# Antibody mutations against a ChsH2 OB-fold protein

The target is a ChsH2 C-terminal OB-fold domain-containing protein from Clostridiaceae.

Target sequence: MNKKGEIFTYTIINVASEEFQDKVPYMVAVVKQGENKIFTRIDNYEEGKEVKIGMEVEFSRIDENGSKLYKFI

Starting antibody Fv, with heavy (HC) and light (LC) chains each numbered sequentially: VH: EVKLEESGGGLVQAGGSMKLSCVASGFTLSDYTMNWVRQSPEKGLEWVAEIRDKDLNFATHYAESVKGRFSISRDDSRSTVYLQMNNLRAEDTGIYYCTRGINWNTPEMAYWGQGTSVTVSS VL: DIVLTQSPASLAVSPGQRATISCRPSESVARDGFSMMNWFQQKPGQPPKLLIYATSLLNSGVPARFTGSGSGTDFSLNIHPMEEDDIAMYFCQQSKKTPYTFGGGTKLEIK

The two are predicted to dock like this:
């Protein structure tokens, strides 16, 4: 399996409860990998990072829920 | 082309055993999450068992109603997923489908076989 | 277990019009910023066919007249324009956590 891909679409999540306001912002994306489209959270997004369609990402880790996360290269 | 072909169903007495097979072609079996889902008029669609891909160490999960009685397994050399069903009950009657995830990362059930019928007589 | 309540149980829609099917989960289906609500179509004698996954993502080969939306505890499948080929049973399904559960189904007919 090719574990690299590129940002196809994305959304920056800025809404949180008052208790968790410091957890935002975070990024969710659809990552394109050949003809496959993978929805995931981007593990190393930080506030202020300029994100563009087509930026490269790679597999990062599997979280405690079994979700496969990606990160910017 | 992705194909899933179930077999092994039929008529069985309550308390009996049956083993279903799902022969997969067009993909490397160990890269994908596979599931069994059954359907009956009384219960509708009901998820039965899951076996995750190799990156999740082939972890298995079962519906509570079948835990301890059913076992999902795989044979990569034959590209086949199995469902061993023991101590069968009337409520296990239904059409059993084998499913594969959309892709390596996305386990949602995009590919389905035609199903194999299981009837458990009381 | 997450219980999914579909409504209506059956629906008749004229060709060219909009069909809307509702699904309400008993608890959150959110995982990693996505709501894990999926939609299936099933015609007689056939297995279910995946239409929509993760609320609004269209599965490969599914026509764009199928759209999914929703958040929280209210999700919907919309079909617009309705075509005769869309006569089928429709099921919602959550994939946030095991056991993965299905709604009871909605029968869609031409009016």
């Amino acid at each position: 399996m090719n574990k690299k891909g590129e940002i196809f679409t994305y959304t920056i999540i800025n809404v949180a409860s008052e208790e968790f306001q410091d957890k935002v912002p975070y990024m969710v994306a659809v990552v394109k990998q050949g003809e496959n489209k993978i929805f995931t959270r981007i593990d190393n997004y930080e506030e202020g990072k300029e994100v563009k369609i087509g930026m490269e990402v790679e597999f990062s880790r599997i979280d405690e829920n079994g979700s496969k996360l990606y990160k910017f290269i | 082309e992705v194909k899933l072909e179930e077999s092994g169903g039929g008529l069985v007495q309550a308390g009996g055993s049956m083993k279903l097979s799902c022969v997969a072609s067009g993909f490397t079996l160990s890269d994908y999450t596979m599931n069994w889902v059954r359907q009956s008029p009384e219960k509708g669609l009901e998820w039965v068992a899951e076996i995750r891909d190799k990156d999740l160490n082939f972890a298995t999960h079962y519906a509570e109603s079948v835990k301890g009685r059913f076992s999902i397994s795989r044979d990569d050399s034959r590209s086949t997923v199995y469902l061993q069903m023991n101590n069968l009950r009337a409520e296990d009657t239904g059409i059993y489908y084998c499913t594969r995830g959309i892709n390596w990362n996305t386990p949602e059930m995009a590919y389905w076989g035609q199903g194999t019928s299981v009837t458990v007589s009381s | 277990d997450i219980v999914l309540t579909q409504s209506p149980a059956s629906l008749a829609v004229s060709p060219g019009q909009r069909a809307t099917i509702s699904c309400r989960p008993s608890e959150s289906v959110a995982r990693d910023g996505f709501s894990m609500m999926n939609w299936f179509q099933q015609k007689p004698g056939q297995p279910p066919k995946l239409l929509i996954y993760a609320t609004s993502l269209l599965n490969s080969g599914v026509p764009a007249r199928f759209t999914g939306s929703g958040s929280g505890t209210d999700f919907s499948l919309n079909i617009h324009p309705m075509e005769e080929d869309d006569i089928a049973m429709y099921f919602c399904q959550q994939s946030k956590k095991t056991p993965y559960t299905f709604g009871g189904g909605t029968k869609l007919e031409i009016k």

All structures and binding effects here come from computation, not measurement.

## CDR-H3 and the surrounding contacts

Q: What does aspartate in place of HC Asn105 do?

A: It is expected to hurt. In the starting design, this CDR-H3 asparagine rests against target Ile38 and Lys68. The mutant cannot be placed reliably, so its contacts are unknown. A negative charge may be unwelcome beside the nonpolar isoleucine, even with a lysine nearby.

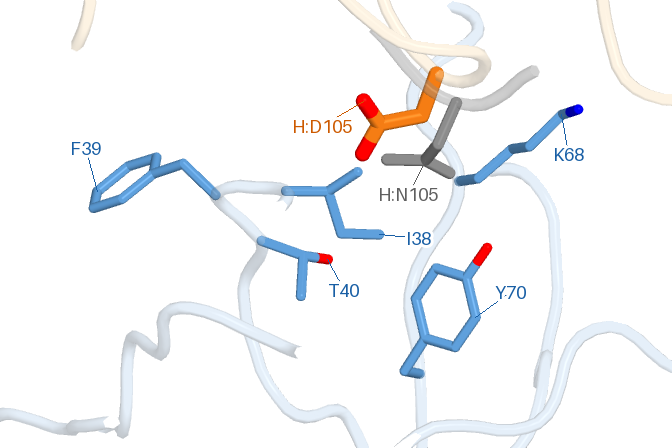
Aspartate in place of HC Asn105 near target Ile38, Lys68 and Tyr70, with the old side chain gray, the new one orange and the target blue. Dashes in these pictures mark polar contacts in a single prediction; a bond that most other predictions lack is treated as absent in the text.

Q: How do phenylalanine in place of LC Arg31 and aspartate in place of LC Tyr53 fare together?

A: Predicted affinity falls sharply. LC Arg31, in CDR-L1, only grazes target Phe39 and Ser67, while LC Tyr53, in the framework, lies against Phe39. No dependable pose emerges. Putting a charge where an aromatic ring meets Phe39 is plausibly costly, but the round cannot separate the mutations.

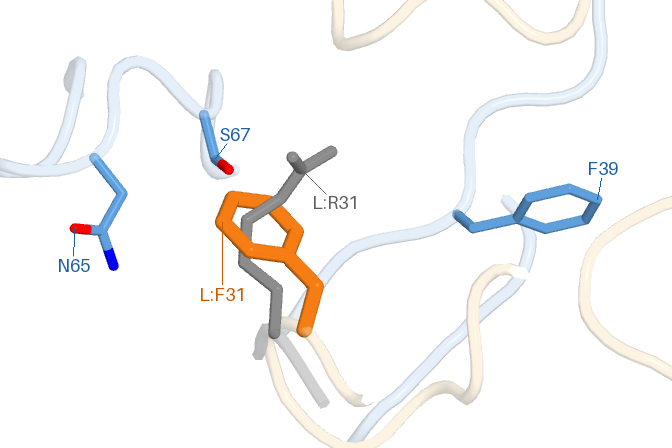
Phenylalanine in place of LC Arg31, with target Phe39, Asn65 and Ser67.

Q: What about serine in place of HC Asp53 with glutamate in place of LC Asp32?

A: The pair ranks far lower. HC Asp53, in CDR-H2, forms a salt bridge with target Lys68. LC Asp32, in CDR-L1, forms one with target Arg41 and hydrogen-bonds to Ser67, close to the like-charged Asp63. The mutant's pose is uncertain. Serine removes a charge and glutamate extends one, so either could upset these pairings.

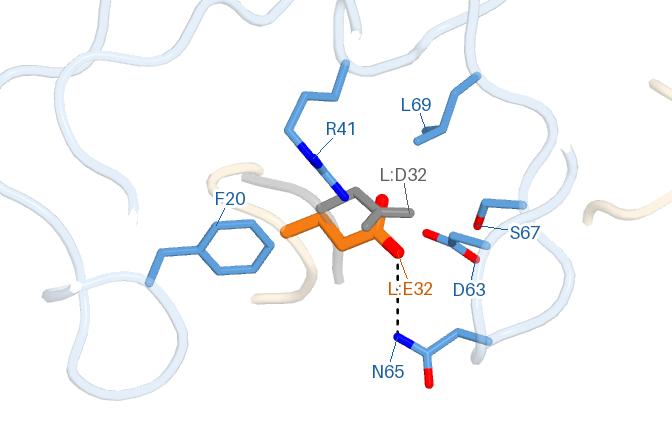
Glutamate in place of LC Asp32, with target Arg41, Asp63 and Ser67.

## The target strand around Phe39

Q: What follows from asparagine in place of HC Thr106?

A: This is predicted to boost binding, and it becomes the current lead. Threonine at this CDR-H3 position simply touches target Phe39. Asparagine keeps that contact and hydrogen-bonds to the Phe39 backbone, as HC Asn105 now does too. The amide seems well suited to the exposed strand backbone, enough to offset HC Asp55 losing its salt bridge to target Lys3 and HC Asn103 leaving target Asn36.

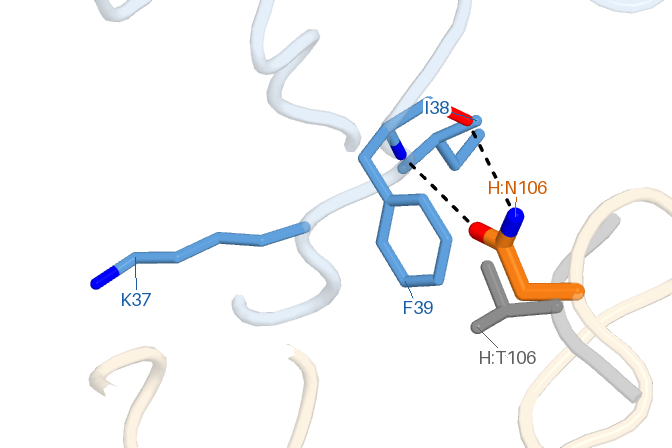
Asparagine in place of HC Thr106, with target Lys37, Ile38 and Phe39.

Q: How does the current lead respond to glutamate in place of HC Asp55 and isoleucine in place of LC Leu57?

A: Predicted affinity rises, and both mutations are carried forward. In CDR-H2, the aspartate touches target Met1 and pairs with Lys68, whereas glutamate only brushes Ile62 and Lys68. In CDR-L2, leucine meets target Phe39, while isoleucine also reaches Val30 and Lys37.

HC Glu108 now touches Phe39, and HC Asn105 trades its backbone hydrogen bond there for a bond to target Tyr70. Broader nonpolar packing may explain the gain, though neither mutation is tested alone.

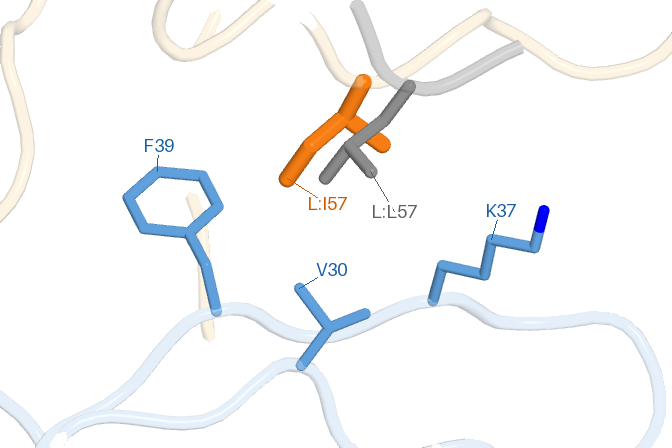
Isoleucine in place of LC Leu57, with target Val30, Lys37 and Phe39.

Q: What is the effect of leucine in place of HC Glu108?

A: The design ranks lower. The CDR-H3 glutamate lies against target Phe39, but leucine finds no lasting partner. HC Asn105 moves from target Tyr70 to Lys68, and LC Tyr53 loses a hydrogen bond to the target Lys37 backbone while HC Asn103 gains one. Glutamate may help hold this arrangement in a way that hydrophobicity cannot replace.

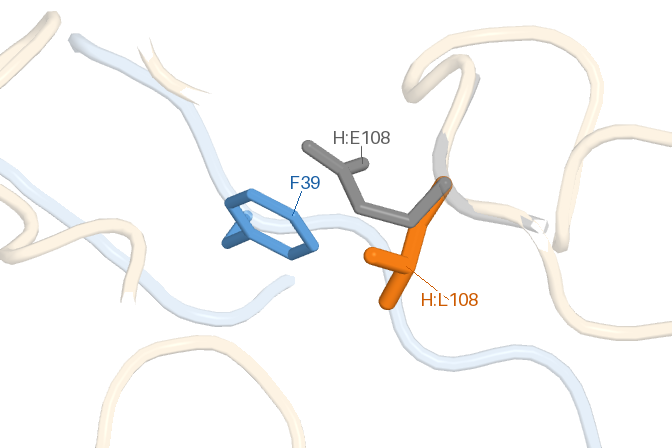
Leucine in place of HC Glu108, with target Phe39.

## CDR-L1 and its neighbours

Q: What happens with serine in place of LC Gly33?

A: The mutation is predicted to diminish binding. Glycine sits at the fringe of target Tyr26 and Val28, and serine adds a hydrogen bond to Tyr26. That contact does not explain the decline. Perhaps the loop needs glycine's backbone freedom.

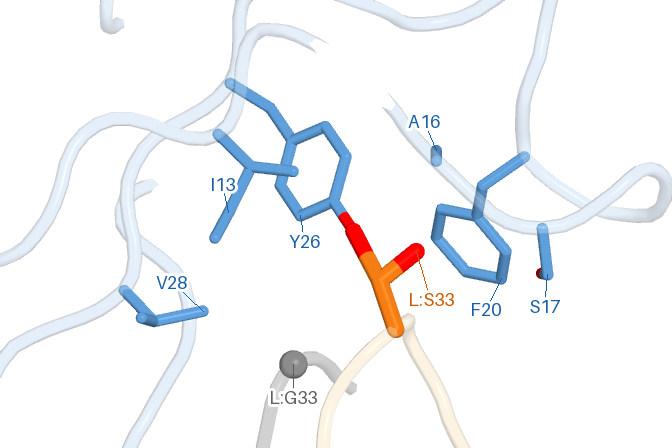
Serine in place of LC Gly33, with target Tyr26 and Val28.

Q: What comes of tyrosine in place of LC Arg31 plus leucine in place of LC Met36?

A: The combination is expected to help and becomes the current lead. Arginine hardly reaches target Ser67, whereas tyrosine rests against Phe20 and hydrogen-bonds to Asn65 and Ser67. Leucine keeps methionine's contact with target Phe39, and HC Asn103 gains a hydrogen bond to the target Lys37 backbone. A ring with a hydroxyl appears to suit this partly aromatic, partly polar patch, although leucine may share the credit.

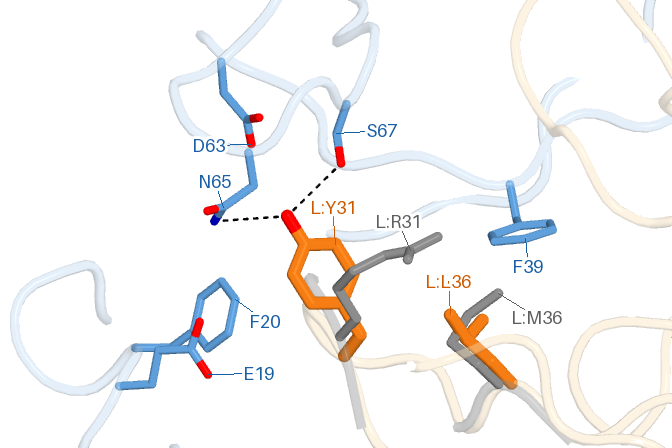
Tyrosine in place of LC Arg31 and leucine in place of LC Met36, with target Phe20, Phe39, Asn65 and Ser67.

Q: And serine in place of LC Phe34 alongside valine in place of LC Ala54?

A: This ranks far lower. The CDR-L1 phenylalanine spans target Val28, Ala29, Phe39 and Thr40, of which serine retains only Phe39. In CDR-L2, valine touches Phe39 just as alanine does. HC Asn105 also loses target Tyr70, and HC Glu108 loses Phe39. Removing the broad ring is the likelier cause, but valine's extra bulk could contribute.

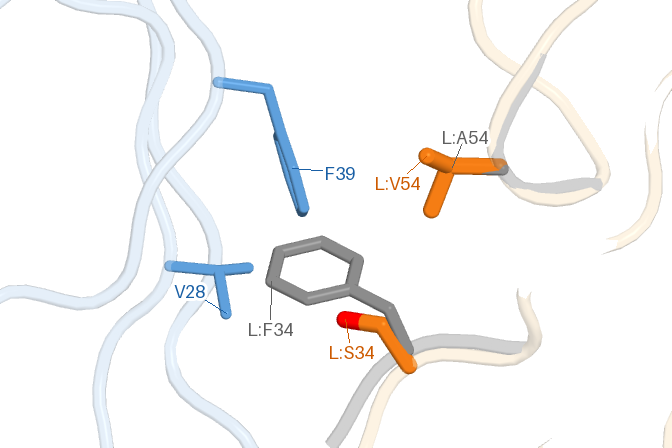
Serine in place of LC Phe34 and valine in place of LC Ala54, with target Val28 and Phe39 and the old binder laid onto the new pose.

Q: Where do lysine in place of HC Glu108 and serine in place of LC Asp32 leave the design?

A: Predicted affinity drops steeply. Lysine fails to keep glutamate's contact with target Phe39. Serine still touches target Phe20 but gives up the salt bridge to Arg41. HC Asn103 and HC Trp104 also lose hydrogen bonds, to target Lys37 and Lys68 respectively. Both acidic side chains may matter, though their shares are unknown.

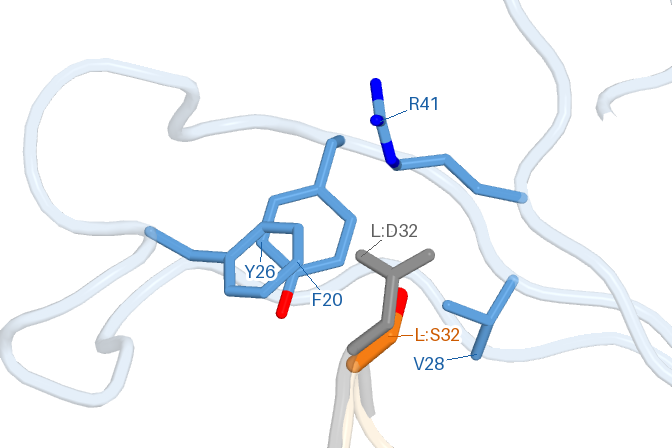
Serine in place of LC Asp32, with target Phe20 and Arg41.

## CDR-H3 and the interface edges

Q: What results from valine in place of HC Trp104 and tyrosine in place of LC Ala54?

A: They are expected to hurt badly. The CDR-H3 tryptophan covers target Met1, Phe59 and Lys68. Valine keeps the backbone hydrogen bond to Lys68 but otherwise meets only Ile38. Tyrosine, like alanine, touches target Phe39.

The pose shifts. HC Glu55 pairs with Lys68 and LC Ser28 bonds to target Glu19, but HC Asn105 leaves Tyr70 and HC Glu108 leaves Phe39. Lost tryptophan packing, crowding by tyrosine, or both could be responsible.

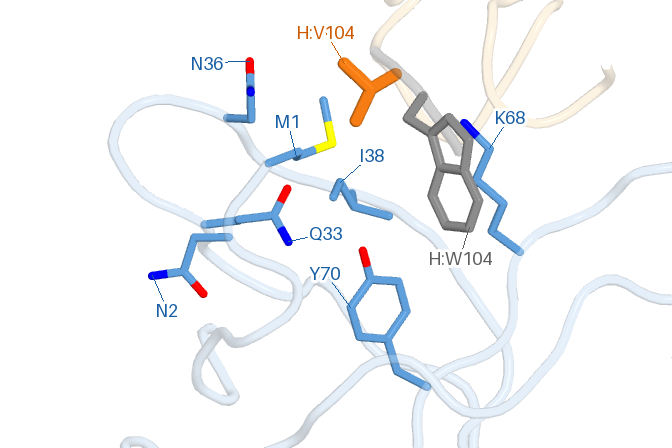
Valine in place of HC Trp104, with target Met1, Ile38, Lys68 and Tyr70.

Q: How does phenylalanine in place of HC Glu108 compare?

A: It ranks far below the current lead. Unlike glutamate, the new ring never settles against target Phe39. LC Tyr53 also loses Phe39, and LC Phe34 loses target Thr40. As with leucine and lysine, the replacement loses the contact, suggesting that glutamate's shape or charge supports the local structure.

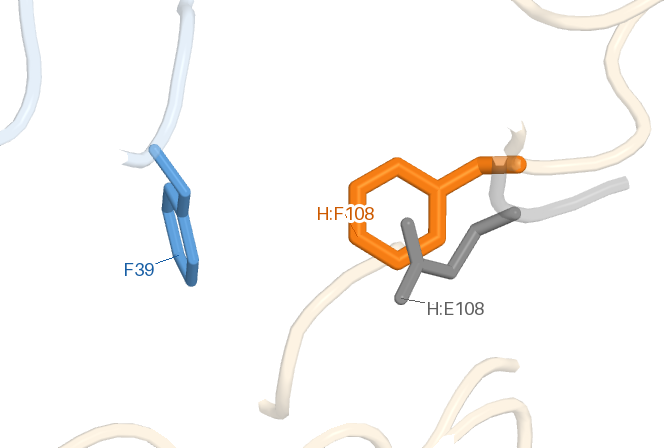
Phenylalanine in place of HC Glu108, with target Phe39.

Q: What do valine in place of HC Asp31 and tryptophan in place of LC Tyr31 bring?

A: Predicted affinity falls. In CDR-H1, valine makes fuller contact with target Met1 than aspartate does. Tryptophan touches target Glu19 and Asn65, but lacks tyrosine's contact with Phe20 and its hydrogen bonds to Asn65 and Ser67. HC Asn105 also loses its bond to target Tyr70. The missing hydroxyl is a plausible cause, though valine's effect is not isolated.

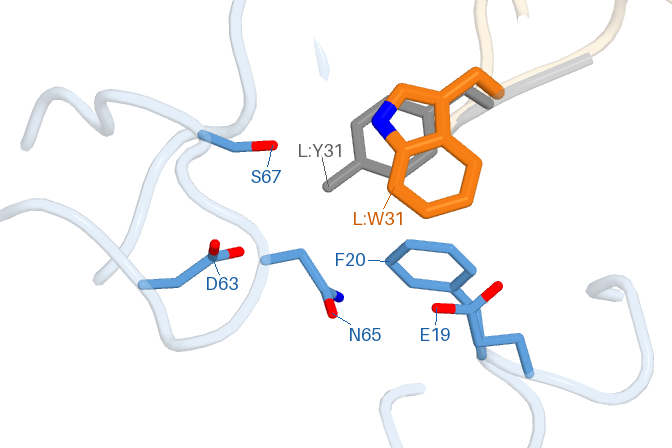
Tryptophan in place of LC Tyr31, with target Glu19, Phe20, Asn65 and Ser67.

Q: What does threonine in place of LC Leu58 do?

A: Predicted binding is essentially unchanged, and the current lead stays. Either side chain at this CDR-L2 position only skims target Lys37, so its chemistry probably matters little.

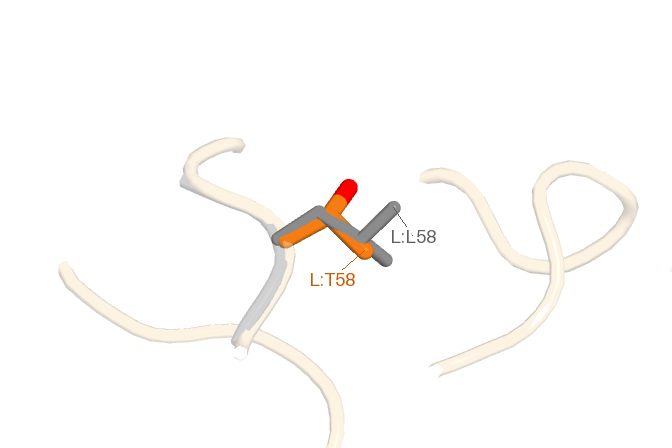
Threonine in place of LC Leu58, with no target residue close enough to draw.

Q: What about leucine in place of HC Asn105 with alanine in place of LC Gly33?

A: The pair is predicted to diminish binding greatly. Leucine keeps asparagine's contacts with target Ile38 and Tyr70 and adds Thr40 and Lys68, but cannot hydrogen-bond to Tyr70, which HC Trp104 now does. Alanine presses against target Ile13 and Val28, where glycine makes only glancing contact with Tyr26 and Val28.

LC Tyr31 loses its bond to target Asn65, and LC Phe34 loses Ala29. The added packing may come at the expense of polar pairing or loop shape.

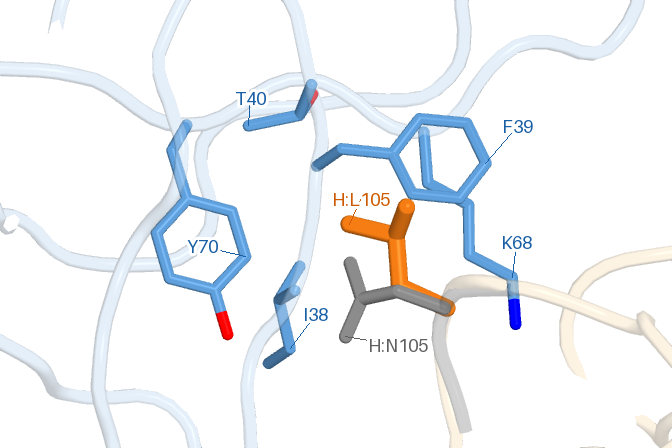
Leucine in place of HC Asn105, with target Ile38, Thr40, Lys68 and Tyr70.

## What the target asks of a binder

The best design overall carries HC Glu55, HC Asn106, LC Tyr31, LC Leu36 and LC Ile57. It ranks far higher than the start, and its predicted interface is moderately confident.

Final sequence: VH: EVKLEESGGGLVQAGGSMKLSCVASGFTLSDYTMNWVRQSPEKGLEWVAEIRDKELNFATHYAESVKGRFSISRDDSRSTVYLQMNNLRAEDTGIYYCTRGINWNNPEMAYWGQGTSVTVSS VL: DIVLTQSPASLAVSPGQRATISCRPSESVAYDGFSLMNWFQQKPGQPPKLLIYATSILNSGVPARFTGSGSGTDFSLNIHPMEEDDIAMYFCQQSKKTPYTFGGGTKLEIK

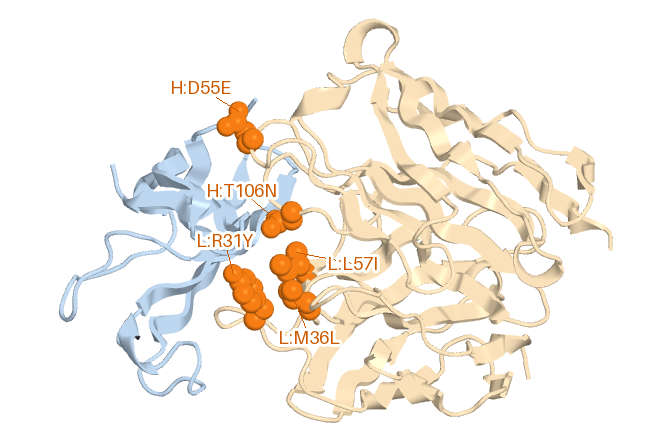
The final complex, with the target pale blue, the binder pale orange and side chains that differ from the start as orange spheres.

The predictions favor surrounding target Phe39 with aromatic and nonpolar side chains: LC Phe34, LC Leu36, LC Tyr53, a small LC Ala54 and LC Ile57. They also favor a large ring at HC Trp104, covering target Met1, Phe59 and Lys68.

Among polar contacts, they favor neutral amides at HC Asn106 for the Phe39 backbone and HC Asn105 for target Tyr70, and a hydroxyl-bearing ring at LC Tyr31 for target Phe20, Asn65 and Ser67. Aspartates at HC 53 and LC 32 complement target Lys68 and Arg41. Several of these preferences rest on paired mutations and are less certain.

The predictions argue against replacing HC Glu108 with nonpolar or positive residues, giving LC Gly33 a side chain, putting a negative charge at HC 105, or shrinking the central aromatic residues. An extra contact does not reliably raise predicted affinity, especially when neighbouring ones are lost.